User: The target is a GerMN domain-containing protein from Kutzneria albida DSM 43870, and the binder is an antibody Fv. Where do they meet?

Target sequence: MAEPIPCEQTREVTVEVGVYDPVRGLARTWPQDYSLSFDVTPHGDVVIRGDKAGLRGLATQLLALAESDVPPRFHFRIDDFMLELDRGSMPVRIEQRD

Starting design: VH: QVQLQQSGPELVRPGVSVKISCKGSGYLFKFFYIHWVKQSHAESLEWIGVIFPNLGLTNYNQKFKDKATMTVDISSSTAYLELARLTSEDSAIYYCARWELLVYAMDYWGQGTLVTVSS VL: DIVMTQTPKFLLVSAGDKVTITCKASQSVTDELTWYQQKPGQSPKLLIYYADSRYAGVPDRFTGSGYGTDFTFTISTVQAEDLAVYFCQQNSNAPLTFGGGTKVEIK

Advisor: The site is mostly loops. The heavy chain covers the target from Val23 to Gln32, and both chains share the stretch from Phe74 to Glu84, which includes the strand residues Phe76 and Arg77. All structures and binding changes here are computed, not measured. Numbering is sequential along each chain. Binder residues are marked heavy or light, and all others are the target's.

User: Heavy Leu101 in CDR-H3 touches Leu26, Arg28 and Phe76, light Glu32 in CDR-L1 forms a salt bridge with Arg77, and light Asn93 in CDR-L3 grazes Phe81. Does a variant with heavy L101F, light E32Y and light N93S lose affinity?

Advisor: No, it gains predicted affinity and becomes the current lead. Heavy Phe101 lies against Arg28, Met82 and Glu84, light Tyr32 rests on Arg77, and light Ser93 still only grazes Phe81. Aromatic rings may suit the flat charged groups of these arginines, but no single substitution can take the credit.

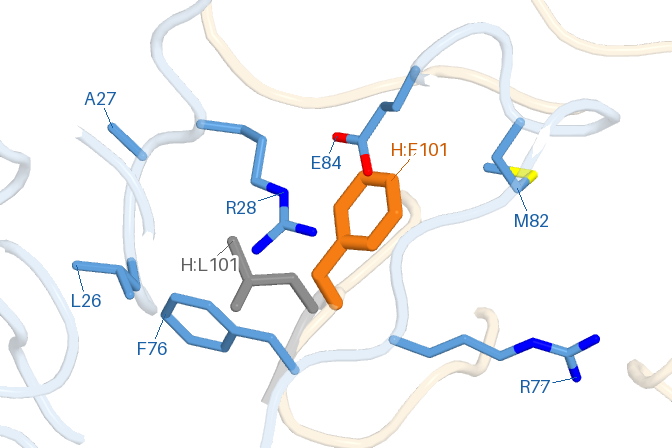
Heavy L101F, old side chain gray and new orange, with target Leu26, Ala27, Arg28, Phe76, Arg77, Met82 and Glu84 in blue. Only one of the repeated predictions is pictured each time, with dashes for its possible hydrogen bonds; the discussion ignores those that don't recur across predictions.

User: Heavy Tyr33 in CDR-H1 contacts Arg28, Met82, Leu83 and Glu84 and hydrogen-bonds to the Met82 backbone. Heavy Phe52 in CDR-H2 brushes Arg28, while heavy Tyr104 in CDR-H3 touches Arg77 and hydrogen-bonds to Asp79. Could heavy Y33R, F52W and Y104D cost some grip?

Advisor: Yes, the predicted grip loosens sharply, and no reliable pose emerges. Placing aspartate near Asp79 may cause repulsion, though any of the three could be responsible.

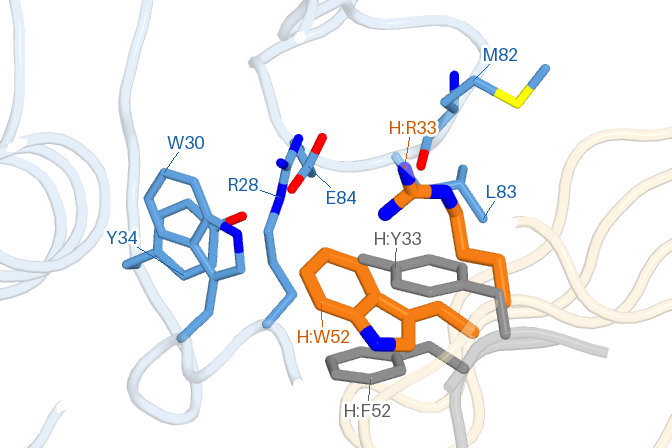
Heavy Y33R and F52W with target Arg28, Trp30, Met82 and Glu84.

User: Heavy Phe31 in CDR-H1 covers Ala27, Arg28 and Thr29, with a backbone hydrogen bond to Arg28. Heavy His35 touches Met82, and light Tyr32 touches Arg77. Would heavy F31E, heavy H35I and light Y32Q make the binder better?

Advisor: Probably not; it looks far worse in the model. Heavy Glu31 keeps the backbone bond but loses Thr29, heavy Ile35 hardly reaches Met82, and light Gln32 stays on Arg77. Removing three rings plausibly thins the packing.

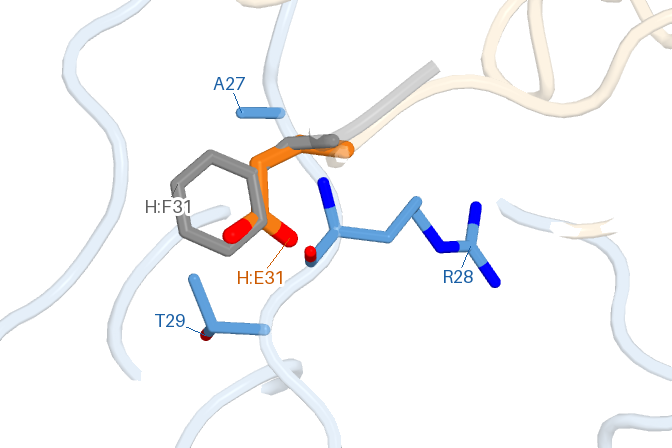
Heavy F31E with target Ala27, Arg28 and Thr29.

User: Heavy Phe32 in CDR-H1 lies along Gly25, Leu26 and Ala27. If we introduce heavy F32L alone, should we expect improvement?

Advisor: No, expect a steep decline. The leucine only skims Arg24, Leu26 and Ala27. This loop apparently needs a broad, flat ring against it, which a branched hydrophobic side chain cannot supply.

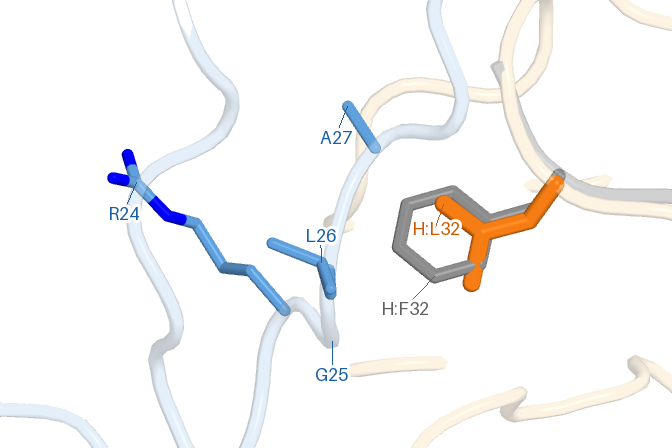
Heavy F32L with target Arg24, Gly25, Leu26 and Ala27.

User: Heavy Y33F removes the hydroxyl from the tyrosine that touches Arg28 and Met82 through Glu84 and bonds to the Met82 backbone. Does binding get worse or better?

Advisor: Most likely neither, by the prediction, so the current lead stays. The phenylalanine keeps Met82 and Glu84 without the hydrogen bond, and heavy Leu55 picks up Tyr34. The hydroxyl seems to bring little net benefit.

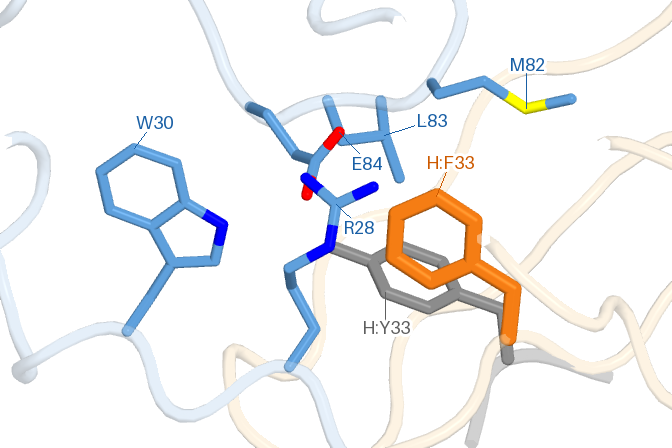
Heavy Y33F with target Arg28, Trp30, Met82, Leu83 and Glu84.

User: Heavy Phe32 covers Gly25 through Ala27, heavy Leu55 in CDR-H2 touches Gln32, and light Tyr32 meets Arg77. Rank heavy F32L, heavy L55I and light Y32T together against the current lead: which binds more strongly?

Advisor: The current lead is predicted to bind far more strongly. The variant has no dependable pose to inspect, but heavy F32L is damaging alone and could be explanation enough.

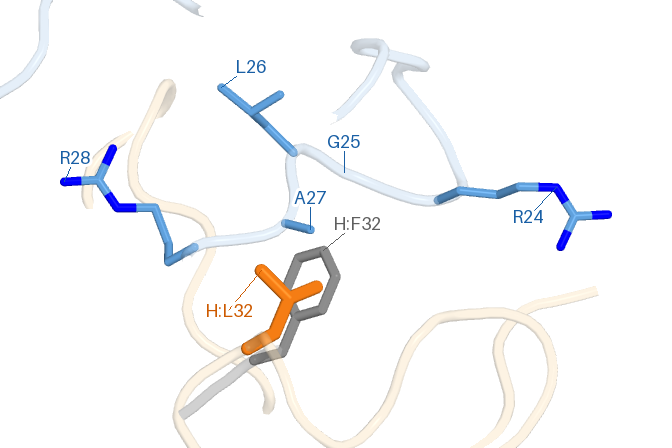
Heavy F32L with target Arg24 through Arg28.

User: Heavy Tyr27 in CDR-H1 just brushes Arg24. Does the heavy Y27W variant lose affinity?

Advisor: No, predicted affinity is preserved, though the substitution is not kept. Tryptophan also just brushes Arg24, so a larger ring seems to find nothing more at this edge.

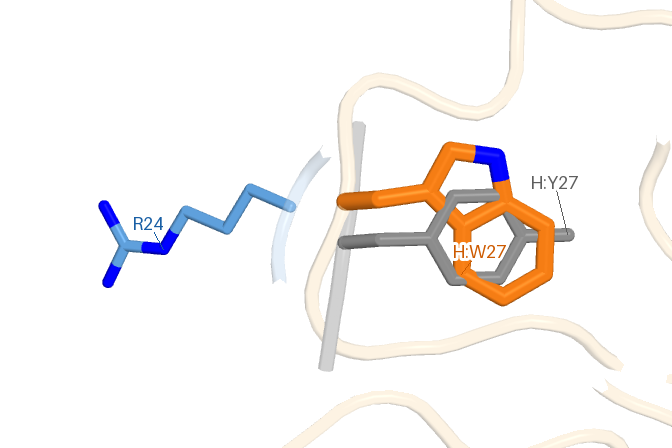
Heavy Y27W with target Arg24.

User: Heavy Tyr33 sits against Arg28 and Met82 through Glu84, light Tyr32 meets Arg77, and light Tyr49 in the framework grazes Phe74. Could heavy Y33H, light Y32R and light Y49W cost some grip?

Advisor: Yes, the modelled grip loosens greatly, and the binder cannot be placed with confidence. An arginine facing Arg77 may be repelled, but that effect is not isolated.

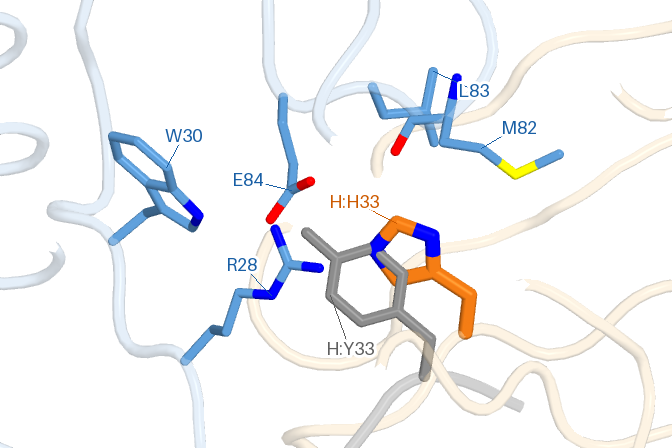
Heavy Y33H with target Arg28, Trp30, Met82, Leu83 and Glu84.

User: Heavy Y33L replaces that same tyrosine, with its packing from Met82 to Glu84, its Arg28 contact and its hydrogen bond. Would it make the binder better?

Advisor: Probably, yes. Predicted binding improves, and this variant becomes the current lead. Heavy Leu33 touches only Met82, but heavy Phe52 gains Leu83, heavy Leu55 gains Tyr34, and heavy Leu102 gains Val70. A smaller nonpolar side chain may suit the methionine while letting other residues settle closer, which would also fit phenylalanine bringing no gain.

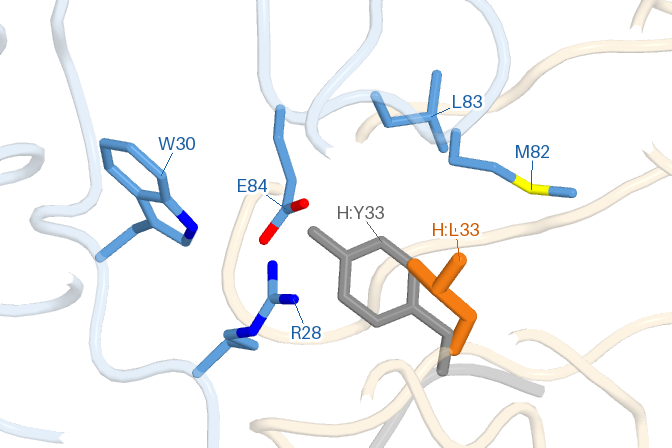
Heavy Y33L with target Arg28, Trp30, Met82, Leu83 and Glu84.

User: Heavy Gly26 in CDR-H1 scarcely reaches Arg24. If we introduce heavy G26T, should we expect improvement?

Advisor: No, expect a decline. The threonine makes no lasting target contact, and heavy Leu102 loses Val70. Glycine may permit a loop shape that threonine resists, but the contacts do not establish this.

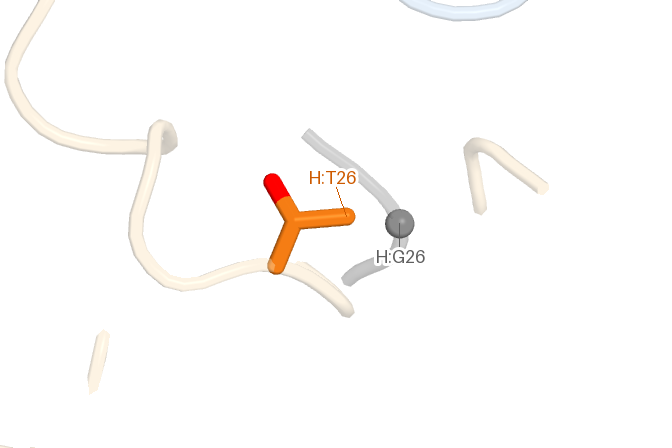
Heavy G26T, with the old binder laid onto the new pose and no target residue close enough to draw.

User: Heavy Asn54 in CDR-H2 hydrogen-bonds to the Trp30 backbone. Is binding worse or better with heavy N54Y?

Advisor: Most likely neither, according to the model, so the asparagine stays. The tyrosine leans on Gln32 instead, and that packing may offset the lost bond.

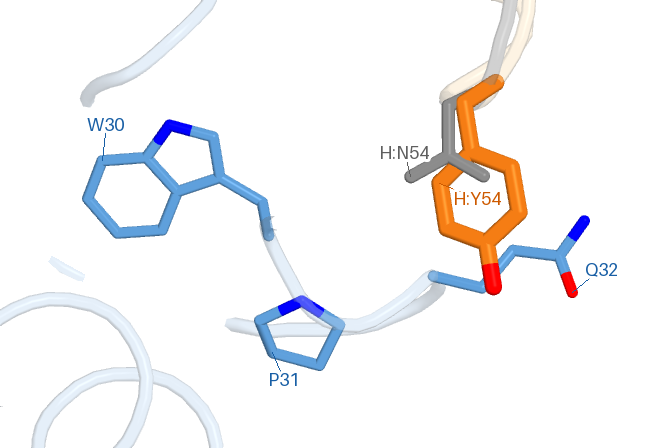
Heavy N54Y with target Trp30, Pro31 and Gln32.

User: Heavy Leu55 touches Gln32 and Tyr34, light Asp31 in CDR-L1 forms a salt bridge with Arg93, and light Tyr50 in CDR-L2 rests on His75 and bonds to its backbone. How does a variant with heavy L55I, light D31N and light Y50N rank against the current lead?

Advisor: They look equivalent in predicted strength, and the lead is unchanged. Heavy Ile55 keeps only Gln32, both asparagines make just glancing contact, and heavy Leu28 gains Ala27. Either the lost interactions contribute little or the new packing compensates.

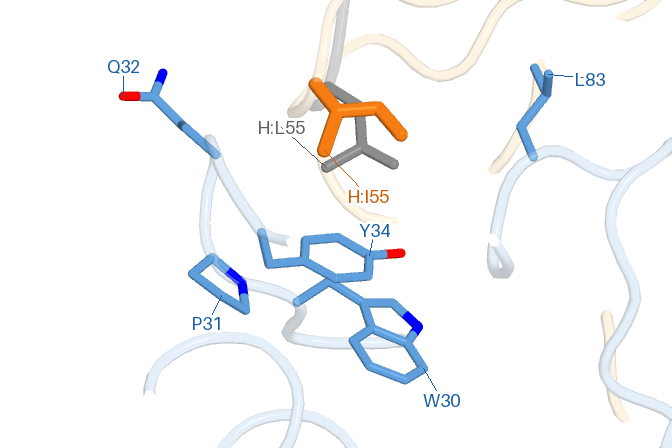
Heavy L55I with target Trp30, Pro31, Gln32, Tyr34 and Leu83.

User: Heavy Phe52 contacts Trp30 and Leu83. In CDR-L3, the light Ser92 backbone bonds to Arg77 and light Ala94 touches Phe81. Does combining heavy F52D, light S92N and light A94S lose affinity?

Advisor: No, computed affinity is preserved, without displacing the lead. Heavy Asp52 keeps only Leu83, light Asn92 adds a side-chain hydrogen bond to Arg77, and light Ser94 stays on Phe81. Elsewhere, the heavy chain gains contacts with Arg24, Gln32 and Met82 while losing others with Val70 and Phe74. The changes may simply cancel.

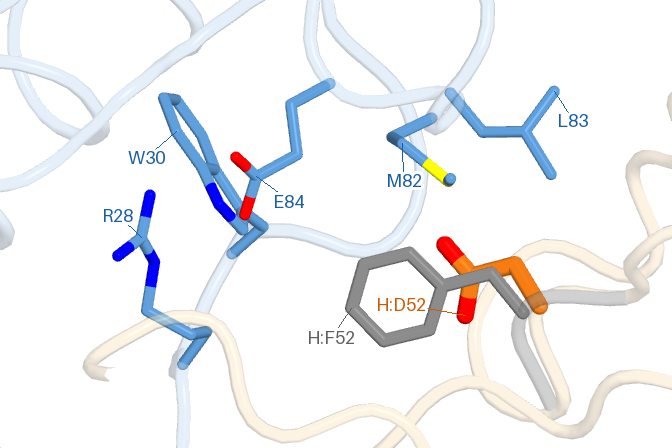
Heavy F52D with target Arg28, Trp30, Met82, Leu83 and Glu84.

User: Heavy Leu102 in CDR-H3 nestles among Tyr20, Leu26, Val70, Phe74 and Phe76. Heavy Tyr27 grazes Arg24, and heavy Thr58 in CDR-H2 grazes Leu83. Could heavy Y27D, T58D and L102W cost some grip?

Advisor: Yes, the predicted grip is far looser. Heavy Trp102 lies on Arg24, Gly25 and Phe74, and neither aspartate makes a firm contact. Heavy Phe31 loses Ala27 and its bond to Arg28, heavy Val2 loses Val23, and heavy Arg98 approaches the like-charged Arg24. Tryptophan may be too bulky for the hydrophobic pocket, though the aspartates could contribute.

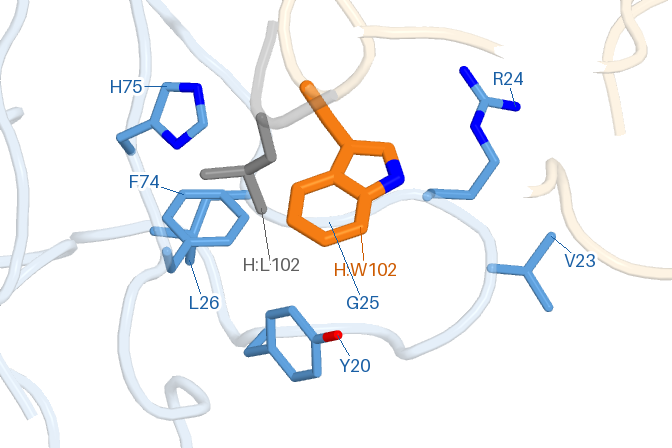
Heavy L102W with target Tyr20, Arg24, Gly25, Leu26 and Phe74.

User: Heavy Phe32 covers Gly25 through Ala27, heavy Gly56 in CDR-H2 has no stable contact, and heavy Glu100 in CDR-H3 bonds to the Leu26 backbone. Would heavy F32Y, G56D and E100T make the binder better?

Advisor: Probably not; the prediction is far worse, with no trustworthy pose. Two substitutions face the same target loop and may disrupt its packing and hydrogen bonding together, but the cause is unresolved.

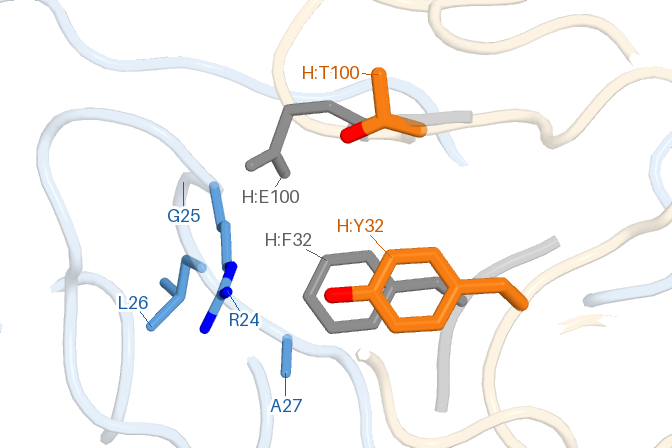
Heavy F32Y and E100T with target Arg24 through Ala27.

User: Which design comes out best overall?

Advisor: The one carrying heavy Y33L, heavy L101F, light E32Y and light N93S. It is predicted to bind far better than the start, with a confidently modelled interface.

Final design: VH: QVQLQQSGPELVRPGVSVKISCKGSGYLFKFFLIHWVKQSHAESLEWIGVIFPNLGLTNYNQKFKDKATMTVDISSSTAYLELARLTSEDSAIYYCARWEFLVYAMDYWGQGTLVTVSS VL: DIVMTQTPKFLLVSAGDKVTITCKASQSVTDYLTWYQQKPGQSPKLLIYYADSRYAGVPDRFTGSGYGTDFTFTISTVQAEDLAVYFCQQNSSAPLTFGGGTKVEIK

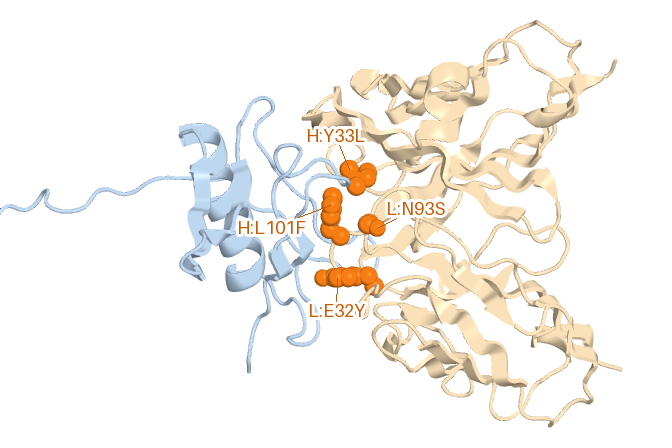
The whole final complex, target pale blue and binder pale orange, with side chains that differ from the start as orange spheres.

User: What does this target want from a binder?

Advisor: Along the loop from Arg24 to Thr29, the predictions favor flat rings at heavy Phe32 and probably heavy Phe31, with heavy Arg98 and heavy Glu100 bonding to the target backbone. At Met82 they favor compact, nonpolar heavy Leu33 over tyrosine or phenylalanine, alongside heavy His35 and heavy Trp99. Combined substitutions give less direct support for medium-sized heavy Leu102 in the hydrophobic pocket, and for aromatics against arginines: heavy Phe101 on Arg28, and light Tyr32 and heavy Tyr104 on Arg77.

Heavy positions 27, 52, 54 and 55 and light positions 31, 50, 92 and 94 appear to tolerate some change. The clearest substitutions to avoid are heavy F32L and heavy G26T, each predicted to weaken binding alone. More tentatively, the predictions disfavor extra bulk at heavy position 102 and like charges facing Arg77 or Asp79.